Interviewer: The target is a pentapeptide repeat-containing protein from Hyphomicrobiales, possibly just one domain of it: MTQAARGETRREFRIDLSGTFIRRTDLSNADLEGADLRGADCAFVNFRGANLRDAMLDGTNLKGADLTGVRNLTRAQIARAIIDDQTILPSALAE

The starting binder is a nanobody, numbered sequentially along its chain: EVQLVESGGGVVQPGGSLRLSCVASRIDFGLNFFAWYRQTPGNQRDWLATILPDSGTKYADSVKGRFTVSRDNAKNTVYLQMNSLRPEDTALYYCRDITKSYWGQGTLVTVSS

Here is the predicted structure of the unmutated complex.
């Protein structure tokens, strides 16, 4: 029995973008708190100023992505993602 | 300024169908991500479905197989086709432009015998 079939429904407010191909799109200033981005292809996406609090980034392709000014992103979250030397990290996380 | 106007809500019997529309203005519609949410009194909005610029889709488990989101870029419109409606689907339904974080005003769906 899925959660959707029972009378006391678990609330689902998290947007699911897992496994999607969203390369080179503009998500600047987007509110992606809690978003499921696991396995998504986010290469060269503009995330400038987006809110990534609690976003799931396991296996997320962030090669070339622009994370300048991203809010609420932790080092633990980014460690689960795939980055390269073209990924622009927010200053708090830049090495 | 972006404006999103939802329509197509109404009263329907259990097992029935409705098609909701969300017309967007003053945006570059073809590049934007849209989502549908719904809200019951006393609760926050629940996510239902997402549609990408390339028409890729994702659905919440509670509506998968019953609801279909689609888009018509020529009409700047996002649709939500709702089939096999149940009383628990009664809610205010919102369209959201994820890319710009804008919300519509909502359209009411009531499923009642």
């Amino acid at each position: 029995m899925t959660q959707a079939a029972r009378g006391e429904t678990r609330r689902e407010f998290r947007i699911d973008l897992s496994g999607t191909f969203i390369r080179r799109t503009d998500l600047s200033n987007a509110d992606l708190e809690g978003a499921d981005l696991r396995g998504a292809d986010c290469a060269f996406v503009n995330f400038r100023g987006a809110n990534l609090r609690d976003a799931m980034l396991d296996g997320t392709n962030l090669k070339g992505a622009d994370l300048t000014g991203v809010r609420n992103l932790t080092r633990a979250q980014i460690a689960r993602a795939i980055i390269d030397d073209q990924t622009i990290l927010p200053s708090a996380l830049a090495e | 300024e972006v404006q999103l106007v939802e329509s197509g809500g109404g009263v329907v019997q259990p097992g029935g169908s409705l098609r909701l529309s969300c017309v967007a203005s003053r945006i570059d519609f073809g590049l934007n991500f849209f989502a549908w949410y719904r809200q019951t009194p006393g609760n926050q909005r629940d996510w239902l479905a997402t549609i990408l610029p390339d028409s890729g889709t994702k659905y919440a488990d509670s509506v998968k197989g019953r609801f279909t989101v689609s888009r018509d870029n020529a009409k700047n419109t996002v649709y939500l086709q709702m089939n096999s409606l149940r009383p628990e689907d009664t809610a205010l339904y919102y369209c959201r432009d994820i890319t710009k974080s804008y919300w519509g005003q909502g359209t009411l769906v009531t499923v009642s015998s």

Where do they meet?

Designer: On target loops between Thr9 and Leu32. The nanobody's framework Trp47 lies against target residues Phe13 to Asp16. Its CDR1 and CDR2 cover a hydrophobic patch around the target's Leu17 and Ile22, while CDR3 reaches Ile15 and Asp31. All structures and binding effects here are computed predictions, with no experimental measurements.

Interviewer: Is the nanobody expected to tolerate asparagine in place of Lys58, with glutamate in place of Ser101?

Designer: No, predicted affinity falls sharply. Lys58, in CDR2, normally rests against the target's Asp16 and Thr20 and hydrogen-bonds to Ser18's side chain and backbone. Ser101, in CDR3, bonds to the backbone of target Asp31. The variant has no reliable binding arrangement, and either mutation could be responsible.

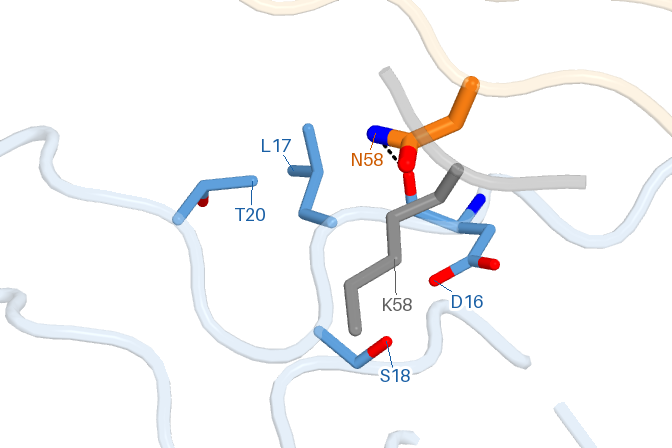
Asparagine in place of Lys58 near target Asp16, Ser18 and Thr20, with the old side chain gray, the new one orange and target residues blue. Only one of the repeated predictions is pictured each time, with dashes for its possible hydrogen bonds; a bond that most other predictions lack is treated as absent in the text.

Interviewer: What follows from leucine in place of Thr50 and glutamine in place of Lys58?

Designer: Decline, predicted to be steep. Thr50, in CDR2, only grazes target residues Ile15 to Leu17. Glutamine lacks lysine's charge and reach, which may matter beside the target's Asp16, but no convincing complex emerges to inspect.

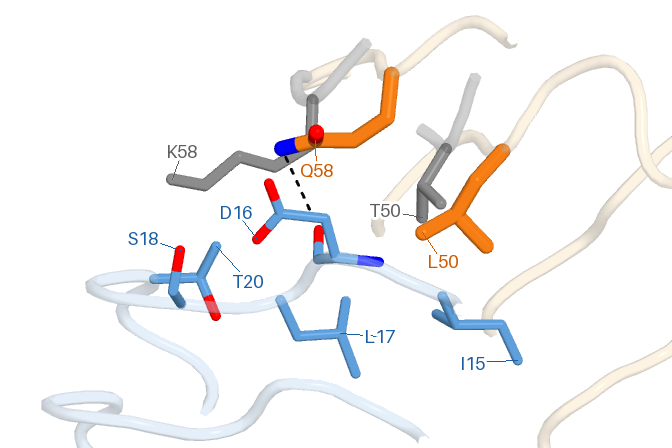
Leucine in place of Thr50 and glutamine in place of Lys58, with target Ile15 to Ser18 and Thr20.

Interviewer: What do arginine in place of Gly30 and histidine in place of Lys58 do to affinity?

Designer: Reduce it greatly, in the prediction. Gly30, in CDR1, has no lasting target contact, and histidine probably cannot reproduce lysine's bonds to target Ser18. The variant's placement is too uncertain to tell.

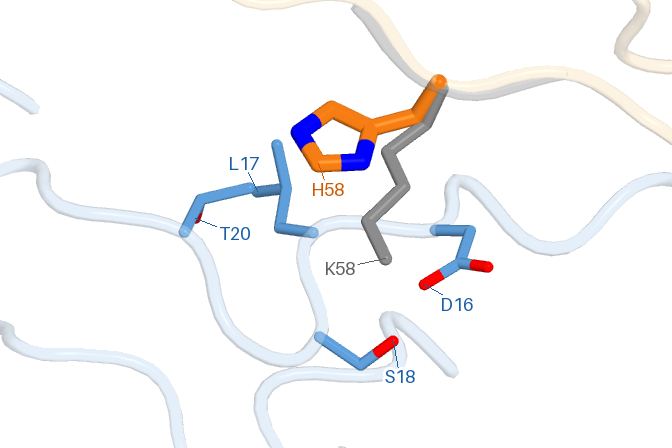
Histidine in place of Lys58, laid onto the earlier design's pose near target Asp16, Ser18 and Thr20.

Interviewer: Are glutamate in place of Lys58 and isoleucine in place of Thr99 tolerated?

Designer: No, much of the predicted affinity goes, along with any dependable pose. Thr99, in CDR3, only brushes the target's Asp26, Ser28 and Ala30. Glutamate would bring negative charge beside target Asp16, plausibly causing repulsion.

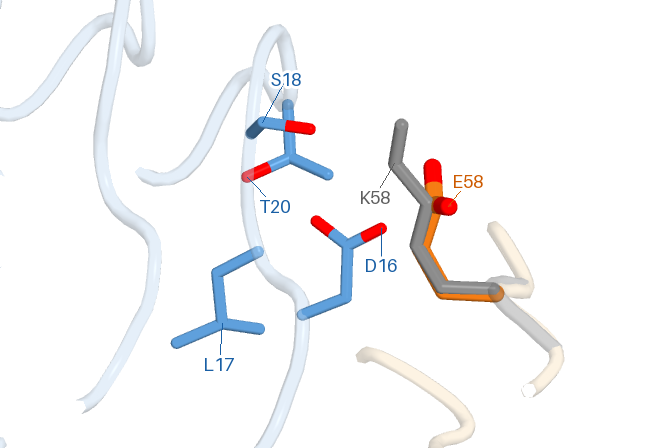
Glutamate in place of Lys58, laid onto the earlier design's pose near target Asp16, Ser18 and Thr20.

Interviewer: Sum up methionine in place of Leu52 with arginine in place of Lys58.

Designer: A large predicted decline. Leu52, in CDR2, sits against the target's Thr20 and Ile22. Methionine stays hydrophobic and arginine stays positive, yet no clear binding mode remains. Shape may matter at one or both positions.

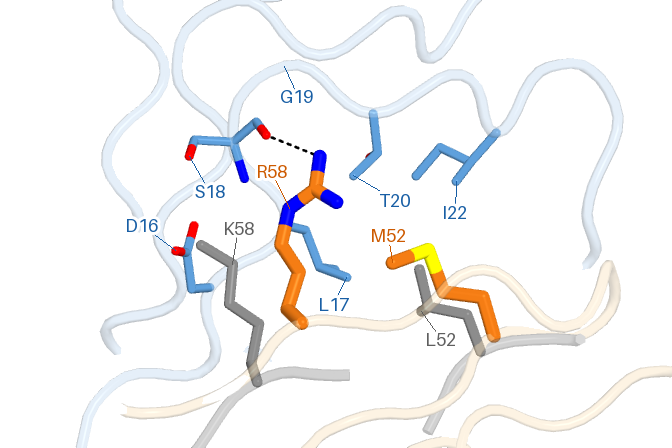
Methionine in place of Leu52 and arginine in place of Lys58, with target Asp16 to Thr20 and Ile22.

Interviewer: What does glycine in place of Ser101 do on its own?

Designer: It lowers predicted affinity. Without the hydroxyl, the bond to target Asp31's backbone disappears. The nanobody's Arg96 also loses its bond to that backbone, and its Phe33 comes off target Ile22, so the serine may steady more than its own contact.

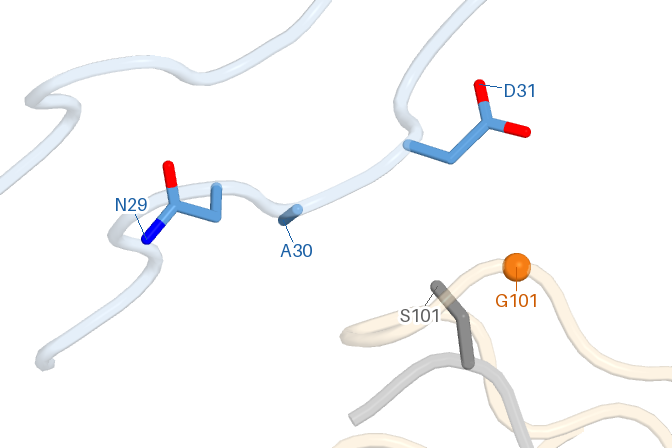
Glycine in place of Ser101, with target Asn29, Ala30 and Asp31.

Interviewer: Can the design take arginine in place of Ile98?

Designer: No, computed affinity drops heavily. Ile98, in CDR3, makes a hydrophobic contact with target Ile15. A long, charged side chain probably suits that spot poorly, and the variant finds no credible placement.

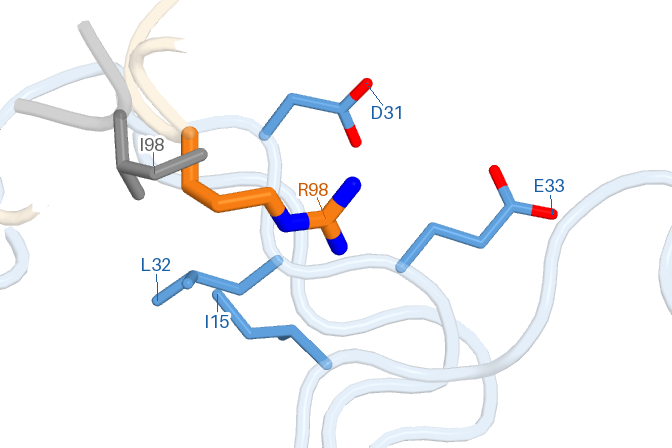
Arginine in place of Ile98, with target Ile15, Asp31, Leu32 and Glu33.

Interviewer: A verdict on lysine in place of Arg96 plus asparagine in place of Thr99?

Designer: Improvement, as predicted, and both join the running best. Lys96 gives up arginine's bond to target Asp31 and hardly reaches it. Where threonine only brushed the surface, Asn99 bonds to the backbone of target Asp26 and leans on Leu27, which may outweigh that loss. In the framework, Asp46 gains contact with target Arg11, while Trp47 leaves target Phe13.

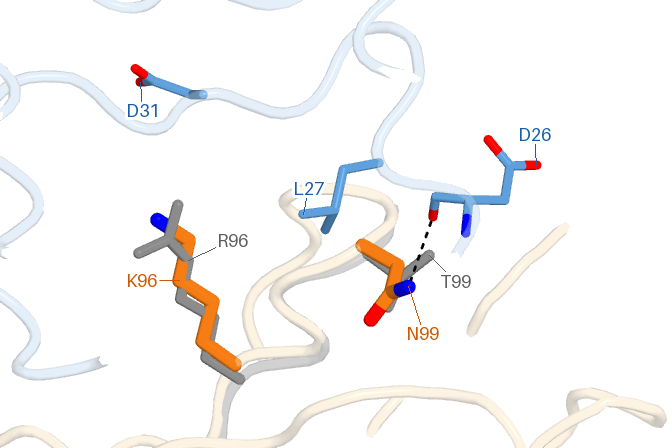
Lysine in place of Arg96 and asparagine in place of Thr99, with target Asp26, Leu27 and Asp31.

Interviewer: How do isoleucine in place of Lys58 and serine in place of Lys96 affect affinity?

Designer: They cut it severely in the prediction, leaving no trustworthy complex. Lys96 has little contact to lose, whereas isoleucine's side chain cannot hydrogen-bond to target Ser18. I suspect position 58, though both mutations remove a positive charge.

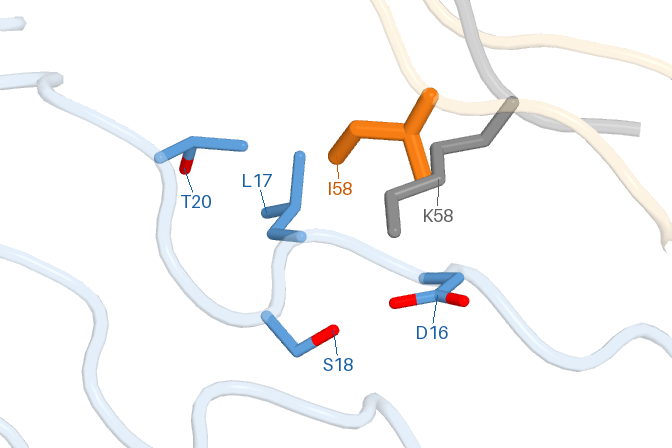
Isoleucine in place of Lys58, with target Asp16, Leu17, Ser18 and Thr20.

Interviewer: Does affinity survive phenylalanine in place of Leu52 and aspartate in place of Lys100?

Designer: No, the predicted loss is large and the pose unresolved. A ring may crowd target Thr20, where Leu52 rests. Lys100, in CDR3, just skims target Asp26, which an aspartate could repel.

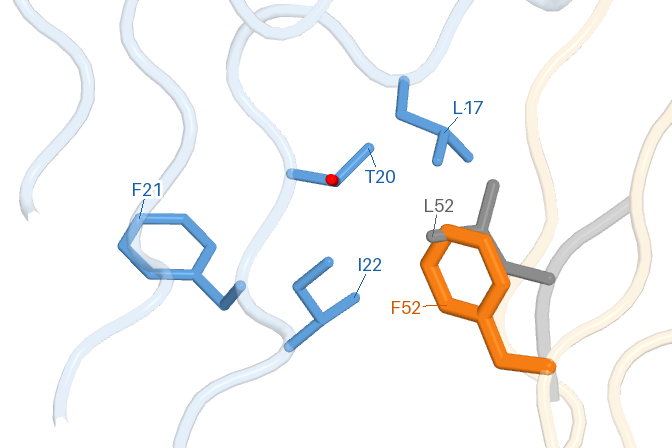
Phenylalanine in place of Leu52, with target Leu17, Thr20, Phe21 and Ile22.

Interviewer: Briefly, what comes of leucine in place of Phe33?

Designer: Improvement in predicted binding, so it enters the running best. This CDR1 residue keeps the target's Leu17 and Ile22 but lets go of Thr25. The smaller side chain may fit the hydrophobic patch more comfortably, though the contacts alone don't explain the gain.

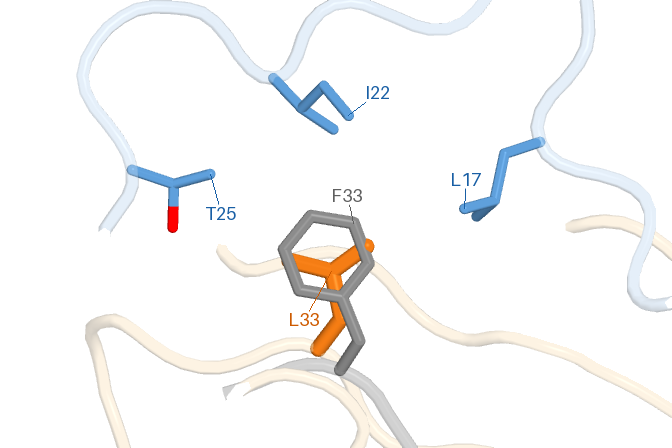
Leucine in place of Phe33, with target Leu17, Ile22 and Thr25.

Interviewer: What do phenylalanine in place of Leu33 and isoleucine in place of Asn99 do?

Designer: Reduce predicted affinity a great deal. The ring adds the target's Thr25 and Leu27 to its contacts. Ile99 still touches target Leu27 but cannot keep asparagine's bond to Asp26, and the nanobody's Ser101 loses its bond to target Asp31. Wider packing apparently doesn't make up for those bonds.

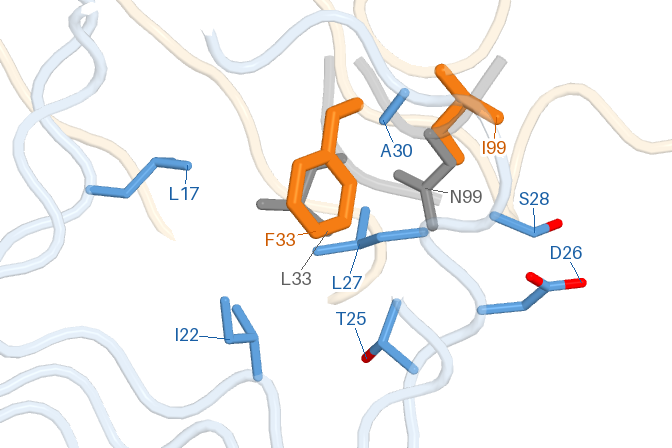
Phenylalanine in place of Leu33 and isoleucine in place of Asn99, with target Leu17, Ile22 and Thr25 to Ser28.

Interviewer: Are asparagine in place of Leu52 and glutamine in place of Lys58 tolerated?

Designer: No, modelled binding is far weaker, with no settled pose. Both original residues lie against target Thr20, so the pair may sacrifice hydrophobic contact there as well as lysine's bonds to target Ser18.

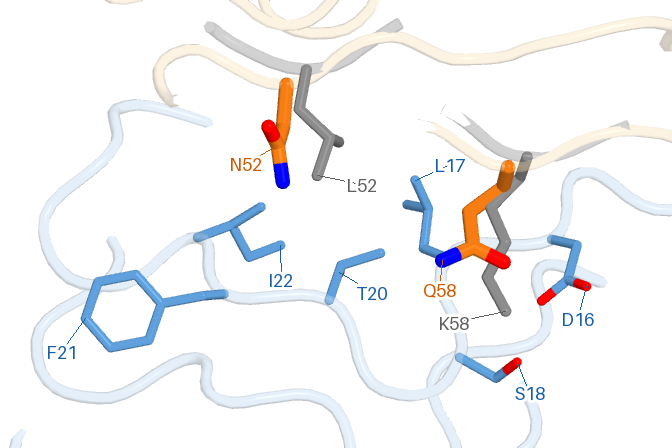
Asparagine in place of Leu52 and glutamine in place of Lys58, with target Asp16 to Ser18 and Thr20 to Ile22.

Interviewer: Leucine in place of Thr50 with serine in place of Gly56?

Designer: Improvement, by prediction, and the running best takes both. Leu50 nestles against target Leu17, which threonine only grazed, and the nanobody's Leu52 regains target Ile22. Position 56, in CDR2, makes no stable contact either way, so better hydrophobic packing is the likelier cause. This also points to the glutamine at 58 as the trouble in the earlier Leu50 design.

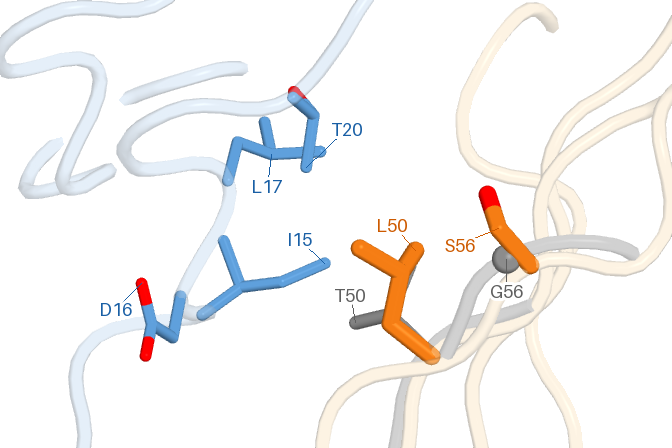
Leucine in place of Thr50 and serine in place of Gly56, with target Ile15, Asp16, Leu17 and Thr20.

Interviewer: What does methionine in place of Ser101 do to affinity?

Designer: Reduces it sharply, as computed. Serine both touches and bonds to target Asp31, while methionine merely brushes the target's Asn29 and Arg71. The nanobody's Asn99 also slips off target Leu27. Together with the glycine result, this suggests a need for a small hydrogen-bond donor.

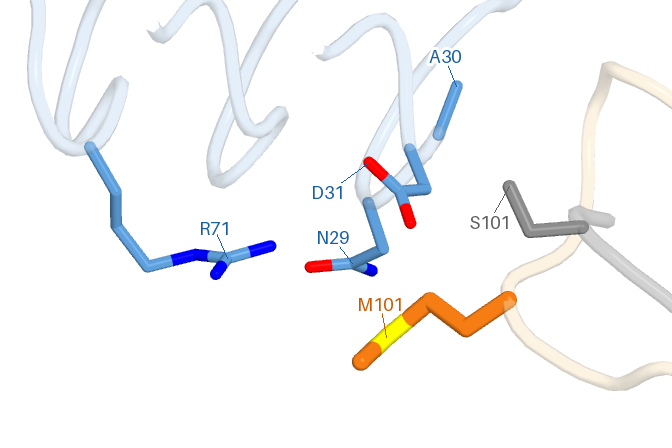
Methionine in place of Ser101, with target Asn29, Ala30, Asp31 and Arg71.

Interviewer: Is threonine in place of Leu50 tolerated alongside glutamate in place of Ser101?

Designer: No, expected affinity is much lower. Thr50 touches target Ile15 instead of Leu17, and Glu101 holds no contact, perhaps repelled by target Asp31. The nanobody's Asp46 picks up target Arg11, apparently too little to compensate.

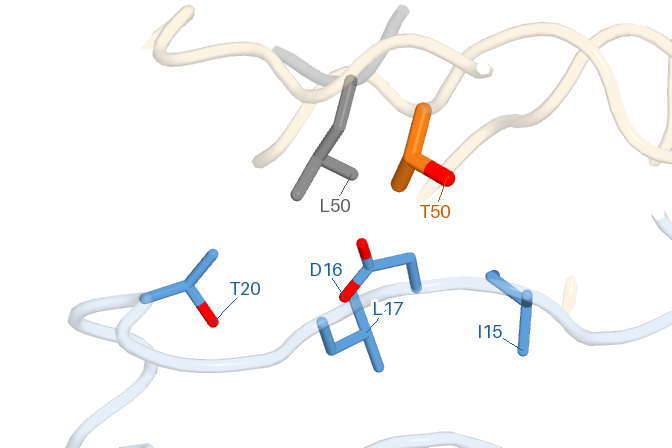
Threonine in place of Leu50, with target Ile15, Asp16, Leu17 and Thr20.

Interviewer: Your short verdict on arginine in place of Leu50 and tyrosine in place of Leu52?

Designer: Decline, and a large one in the prediction. The leucines cover the target's Leu17, Thr20 and Ile22. Charge and extra bulk probably disrupt that packing, although the complex is too uncertain to show how.

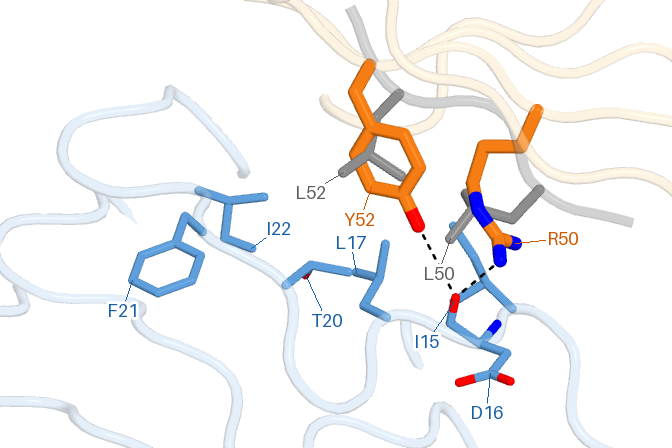
Arginine in place of Leu50 and tyrosine in place of Leu52, with target Ile15 to Leu17 and Thr20 to Ile22.

Interviewer: What effect does glycine in place of Asn99 have?

Designer: It greatly reduces predicted affinity. The bond to target Asp26 goes, packing against Leu27 fades to a light touch, and the nanobody's Ser101 loses its bond to target Asp31. This lone mutation shows that the asparagine matters, perhaps by holding CDR3 in position.

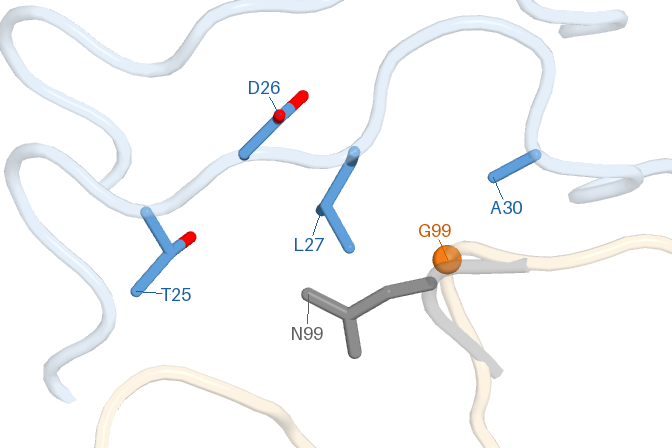
Glycine in place of Asn99, with target Thr25, Asp26, Leu27 and Ala30.

Interviewer: Does the design tolerate threonine in place of Leu52 and leucine in place of Ile98?

Designer: No, predicted affinity falls a long way. Thr52 keeps target Thr20 but no longer reaches Ile22. Leu98 keeps target Ile15 and adds Leu17. The shorter side chain at 52 may be the cost, but leucine's different branching at 98 could also contribute.

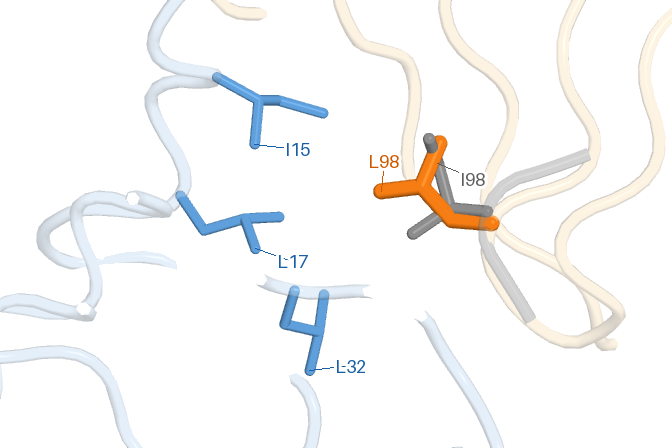
Leucine in place of Ile98, with target Ile15, Leu17 and Leu32.

Interviewer: Which design is best overall?

Designer: The one carrying Leu33, Leu50, Ser56, Lys96 and Asn99, which is predicted to bind far better than the start, with a confidently modelled interface: EVQLVESGGGVVQPGGSLRLSCVASRIDFGLNLFAWYRQTPGNQRDWLALILPDSSTKYADSVKGRFTVSRDNAKNTVYLQMNSLRPEDTALYYCKDINKSYWGQGTLVTVSS

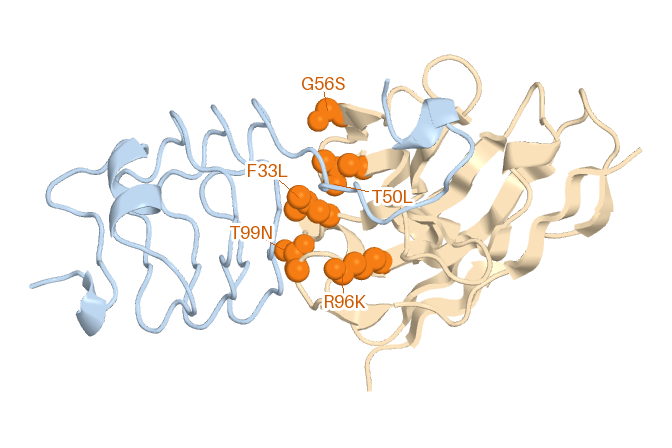
The whole final complex, with the target pale blue, the binder pale orange and side chains that differ from the start as orange spheres.

Interviewer: What does this target want from a binder?

Designer: The predictions favor hydrophobic packing flanked by well-placed hydrogen bonds. The binder's Leu50 and Leu52 cover the target's Leu17, Thr20 and Ile22, its Ile98 meets target Ile15, and leucine beats phenylalanine at 33. Framework Trp47 and Asn43, never varied, add contacts with the target's Phe13, Ile15, Asp16 and Thr9.

For polar contacts, they favor lysine at 58, which bonds to target Ser18 and, in the final design, forms a salt bridge with Asp16. Every design replacing it fares far worse, though each carries a second mutation. In CDR3 they favor Asn99 and Ser101, bonding to the target backbone at Asp26 and Asp31.

They argue against arginine at 50 or 98, rings or short polar residues at 52, acidic residues near the target's aspartates, and glycine or hydrophobic side chains at 99 and 101. Much of that rests on paired mutations, so it is firmest for arginine at 98, glycine at 99, and glycine or methionine at 101.